Designing a minibinder against phenylalanyl-tRNA synthetase subunit alpha

A loop phenylalanine, lying beside a helix and near a group of acidic residues, marks this site on the alpha subunit of phenylalanyl-tRNA synthetase from Bacillales. All structures here were modeled, and the effects on binding are estimates that no experiment has checked.

Target sequence: MYFENTNLENLTADQELIVSIMKKHGLECDGGWDYERMTFDKRFDTREGRYYLRVFAYAISGDVGAHDAILTLMKPALGKYYYPHGVEYGDDEVYPAHLVKKCEEILKKVKLELDQFAIEPINKNNFEPVDAH

Starting binder, 65 residues: GRRFTPEEIAALYAEFRARQKANPVAQEFFAEMQRERGLNPEELEAAIDEFLRRLFPYELARLQQ

In the starting model, the binder's Gln20, Val25 and Ala26 gathered around that phenylalanine, Phe117. The binder's second helix ran along target Glu16, Leu17, Ser20 and Lys24, while its third faced target Asp14, His67, Asp68 and Ile119. Each design made one change to the template, meaning the best design so far, and was compared with it.

1. Y58M replaced a tyrosine in the binder's third helix that rested against target Ile119 and Ile122. Predicted affinity fell. The binder could no longer be placed with confidence, suggesting that a flexible methionine was a poor substitute for a broad ring against these isoleucines.

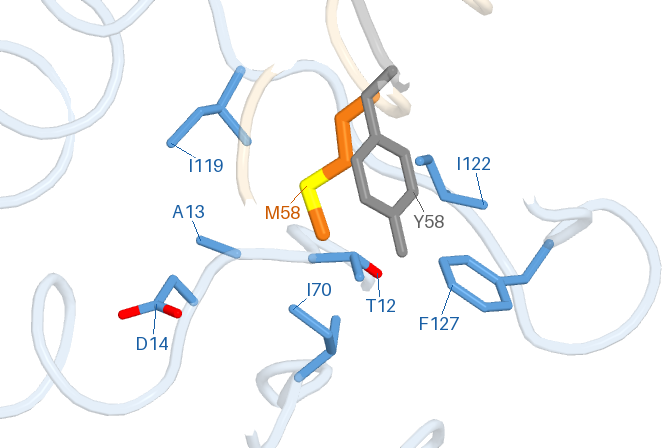
Y58M near target Ile70, Ile119 and Ile122, with the old side chain gray, the new one orange and target residues blue. The close-ups each come from a single predicted structure, whose polar contacts are dashed; the description keeps to bonds found in a majority of the models.

2. E50R reversed the charge of a third-helix glutamate that only grazed target His67. Predicted binding was essentially unchanged, and the template stayed. Arg50 found no lasting partner, as might be expected at the interface's rim, although binder Ala61 now touched target Ile122.

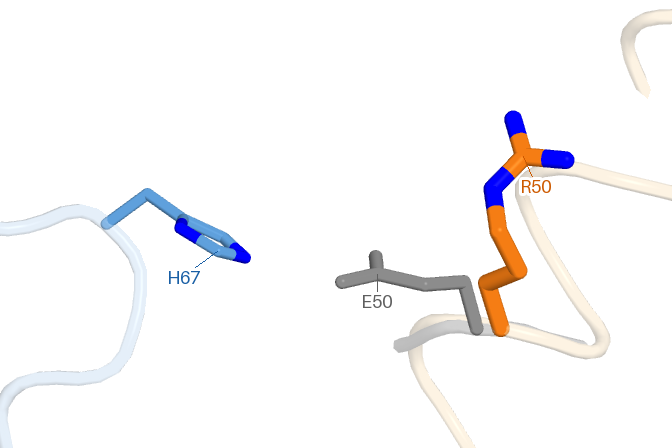
E50R beside target His67.

3. R37V changed a second-helix arginine that formed a salt bridge with target Glu16. This was predicted to impair binding severely. No reliable pose emerged, probably because valine has neither the reach nor the charge to pair with that carboxylate.

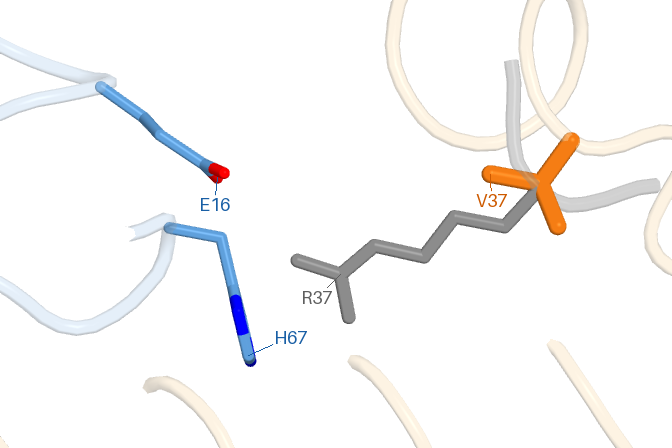
R37V with target Glu16 and His67.

4. F29Y added a hydroxyl to a second-helix ring lying against target Glu16, Leu17 and Ser20. The design came out far behind in the prediction. Its placement was uncertain; the hydroxyl may have lacked room or a hydrogen-bonding partner.

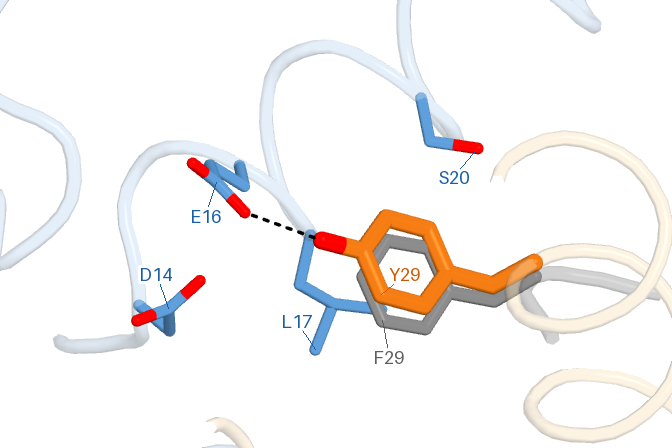
F29Y with target Asp14, Glu16, Leu17 and Ser20.

5. Q20M exchanged a first-helix glutamine that leaned on target Phe117. Predicted affinity rose, and this design became the template. Met20 touched the same ring, so the gain probably came from the character of the contact: methionine is about as long as glutamine, but its nonpolar end better suits an aromatic surface.

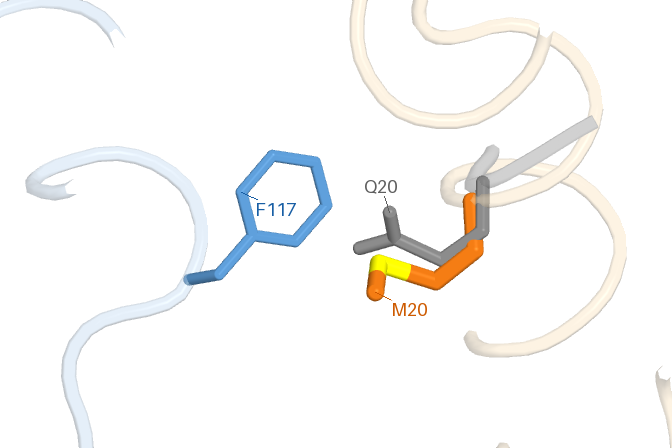
Q20M beside target Phe117.

6. R37P put proline in place of the binder arginine paired with target Glu16. Predicted binding was far weaker, and the model gave no dependable arrangement of the complex. As with valine, the positive charge was gone, and proline may also have distorted the second helix.

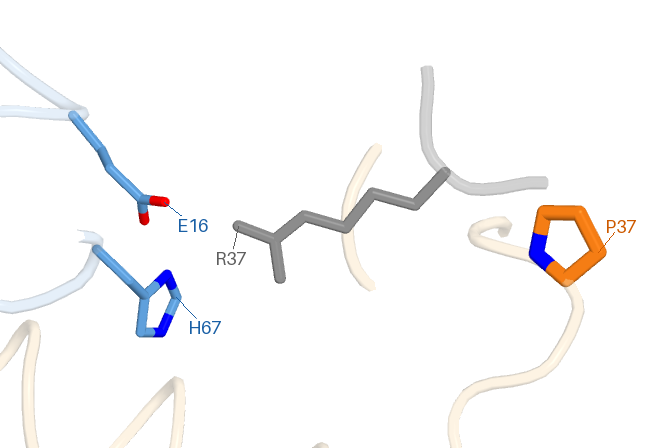
R37P laid onto the template's pose, with target Glu16 and His67.

7. R54L replaced a third-helix arginine that formed salt bridges with target Asp14 and Glu16, hydrogen-bonded to His67 and touched Asp68. The change was predicted to weaken binding. Leu54 kept only the Asp68 contact, which pointed to lost charge pairing as the cost. Elsewhere, binder Asn23 met target Phe117, and binder Glu36 lost a salt bridge to target Lys23.

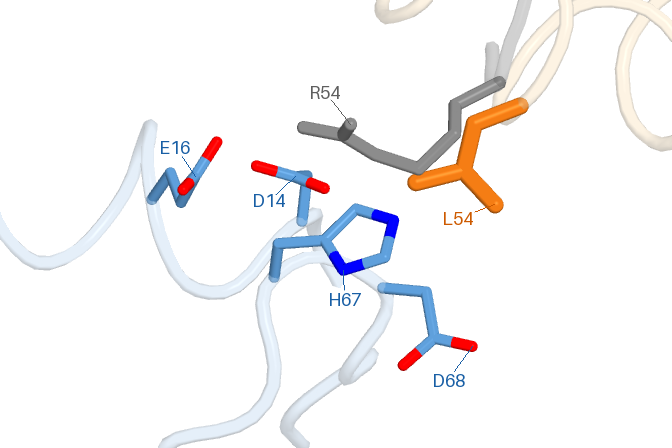
R54L with target Asp14, Glu16, His67 and Asp68.

8. Y58I substituted a branched side chain for the binder ring on target Ile119 and Ile122. The design came out behind in the prediction. Ile58 touched target Thr12 instead, and the pose shifted. Binder Val25 traded target Ile21 for Gln116, binder Phe29 and Phe51 reached target Phe117 and Leu17 respectively, and contacts with target Lys23 and Lys24 were lost. As with methionine, the missing ring may have loosened the binder's seating.

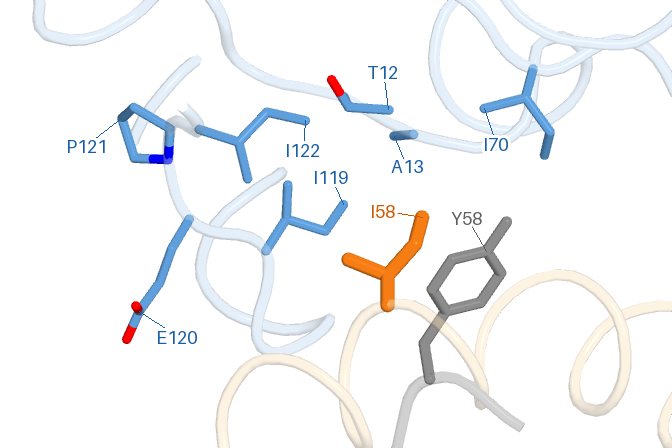
Y58I with target Thr12, Ile70, Ile119 and Ile122.

9. F29Y, now alongside Met20, again altered the binder ring against target Glu16, Leu17 and Ser20. Predicted affinity fell sharply. Once more the binder had no convincing placement, so Met20 apparently could not offset the hydroxyl.

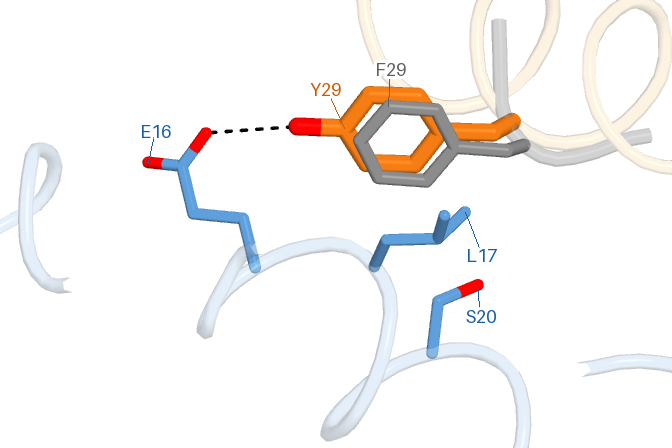
F29Y with target Glu16, Leu17 and Ser20.

10. F51Y added a hydroxyl to a third-helix ring resting on target Asp14. It was predicted to improve binding and joined Q20M in the template. Tyr51 kept that contact and also hydrogen-bonded to Asp14, a likely source of the gain, since a carboxylate is a good acceptor. Binder Asn23, Leu55 and Tyr58 picked up target Phe117, Asp14 and Ile70 respectively, while binder Glu36 and Arg54 lost their respective links to target Lys23 and His67.

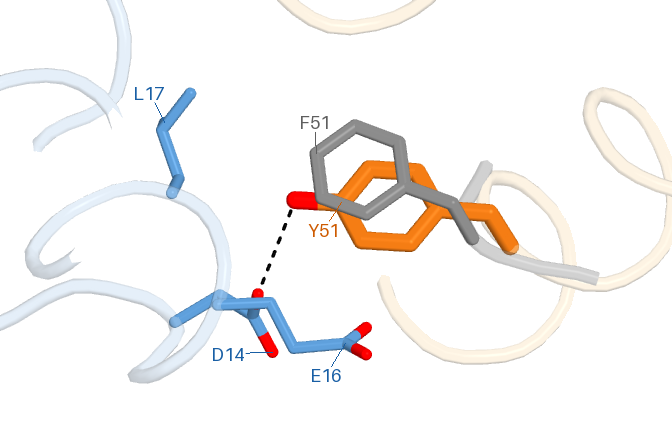
F51Y with target Asp14, Glu16 and Leu17.

11. R54A shortened the binder arginine that bridged to target Asp14 and Glu16 and lay against Asp68. Predicted binding was much weaker. No trustworthy pose remained, perhaps because alanine gave up both the charge and the packing that leucine had partly preserved.

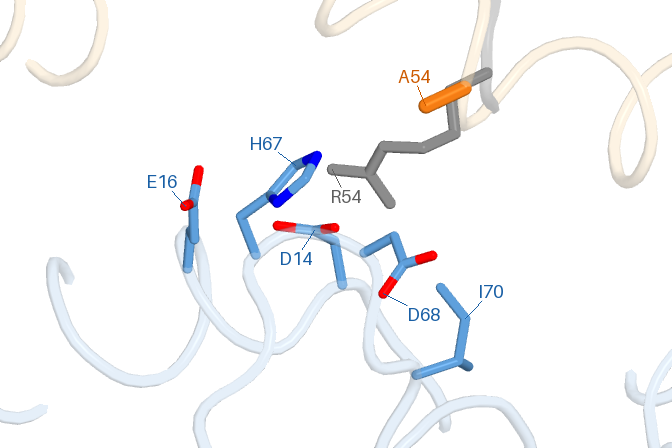
R54A with target Asp14, Glu16, His67 and Asp68.

12. F29E placed an acid where the binder's phenylalanine covered target Glu16, Leu17 and Ser20. Predicted affinity fell steeply, and the docking became uncertain. A carboxylate would probably be unfavorable both against nonpolar Leu17 and beside the like charge of Glu16.

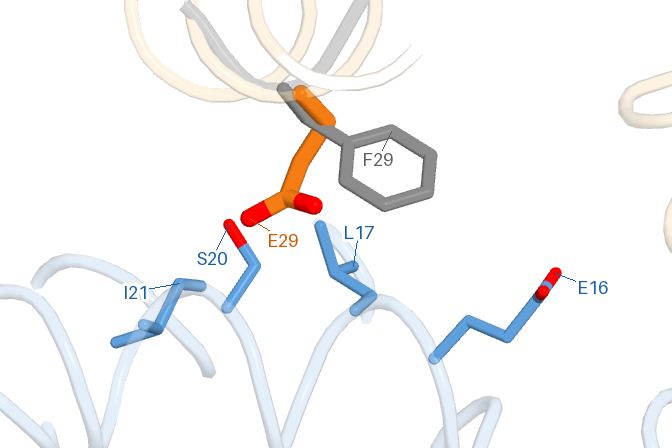
F29E laid onto the template's pose, with target Glu16, Leu17, Ser20 and Ile21.

13. F29K swapped the same ring, over the same target residues, for a positive side chain. This was predicted to weaken binding greatly, and no pose could be assigned with confidence. Although lysine could in principle pair with target Glu16, the position seemed to need a wholly nonpolar ring.

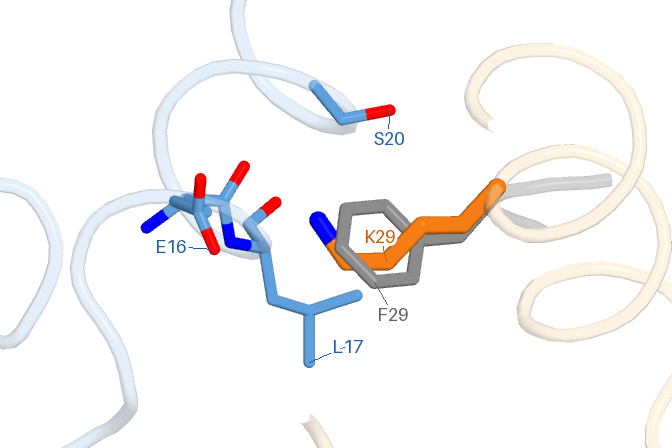
F29K laid onto the template's pose, with target Glu16, Leu17 and Ser20.

14. L60W enlarged a third-helix leucine that had no consistent contact with the target. The design came out far behind in the prediction. Trp60 had no such contact either, so the contacts did not explain the result.

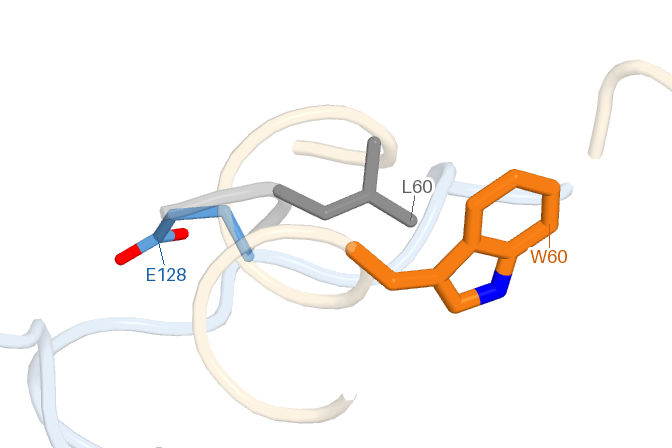
L60W with target Glu128.

15. Q65N shortened the binder's C-terminal residue, which just brushed target Glu120. Predicted affinity held about level, and the change was not kept. Asn65 had no persistent partner, suggesting that this end of the chain contributed little.

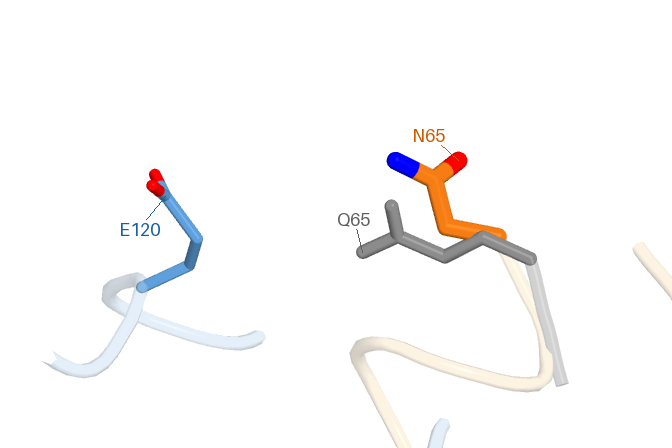
Q65N with target Glu120.

16. L55Y introduced a ring at a third-helix leucine that sat against target Asp14. It was predicted to impair binding greatly. The complex had no well-defined arrangement; tyrosine may have been too bulky here, even though it suited binder position 51, one helical turn away.

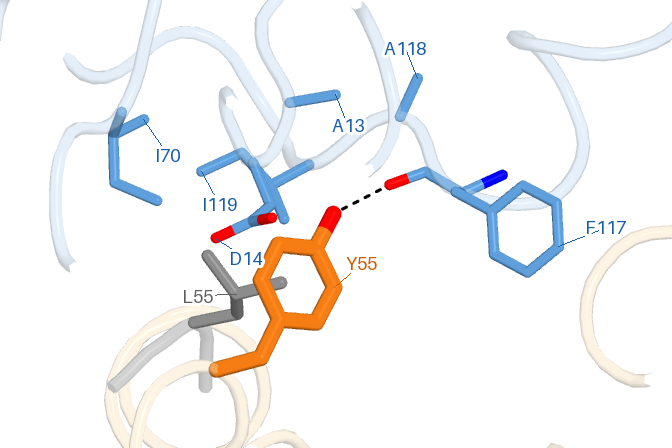
L55Y with target Asp14, Ile70, Phe117 and Ile119.

17. A26M lengthened a second-helix alanine that touched target Phe117. Predicted binding was stronger, and the change entered the template. Met26 retained Phe117 and also reached target Leu17, probably filling nonpolar space that a methyl group had left open.

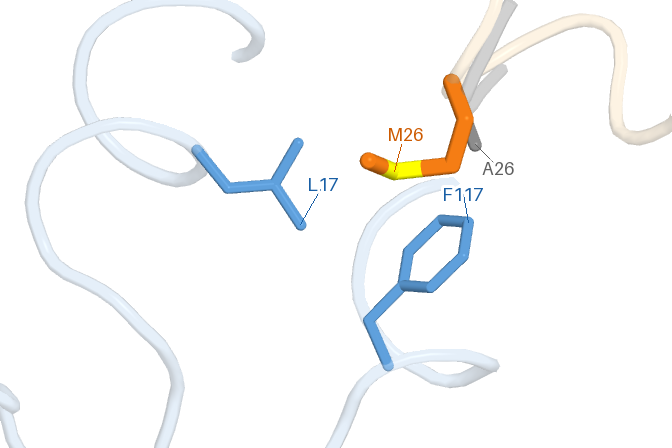
A26M with target Leu17 and Phe117.

18. L55K put a positive charge where the binder's leucine met target Asp14. Predicted affinity fell. Lys55 did form a salt bridge with Asp14, but binder Arg54 lost its own bridge to that residue and its contact with target Asp68. The lysine seemed to compete with its neighbor for an acid that was already engaged.

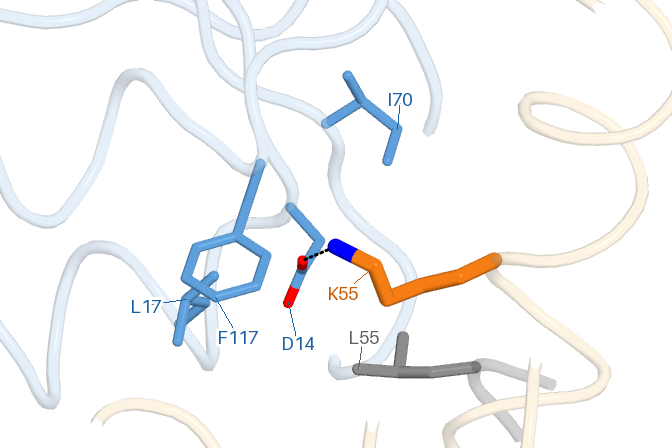
L55K with target Asp14, Leu17, Ile70 and Phe117.

The best design was the seventeenth, carrying Q20M/A26M/F51Y. It came out far ahead of the start in the prediction, with a confidently modeled interface.

Final binder: GRRFTPEEIAALYAEFRARMKANPVMQEFFAEMQRERGLNPEELEAAIDEYLRRLFPYELARLQQ

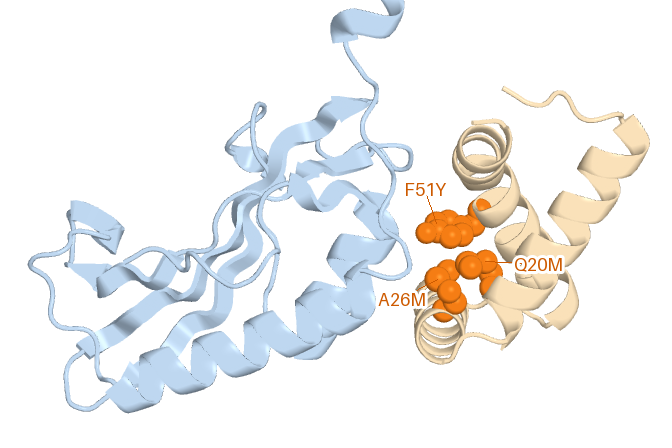
The final complex, with the target pale blue, the binder pale orange and the Q20M/A26M/F51Y side chains as orange spheres.

On the target's nonpolar surface, the predictions favored methionines at binder positions 20 and 26 around Phe117, with Val25 alongside, and phenylalanine at 29 over target Leu17. They also preferred tyrosine at 58, which ended up against target Ile70 and Ile119. For target Asp14 and Glu16, they favored arginines at binder positions 37 and 54, a hydrogen-bonding tyrosine at 51 and leucine at 55. Binder Asn23, Glu28, Glu32 and Glu36 made polar contacts with target Gln116, Lys24, Ser20 and Lys23 respectively, but were never varied.

The predictions argued against adding a hydroxyl or a charge at binder position 29, removing either arginine, replacing the ring at 58 with methionine or isoleucine, and placing tyrosine or lysine at 55 or tryptophan at 60. Overall, they favored fuller nonpolar cover of target Phe117 and Leu17, together with a neutral hydrogen-bond donor for Asp14 that left the existing arginine salt bridges in place.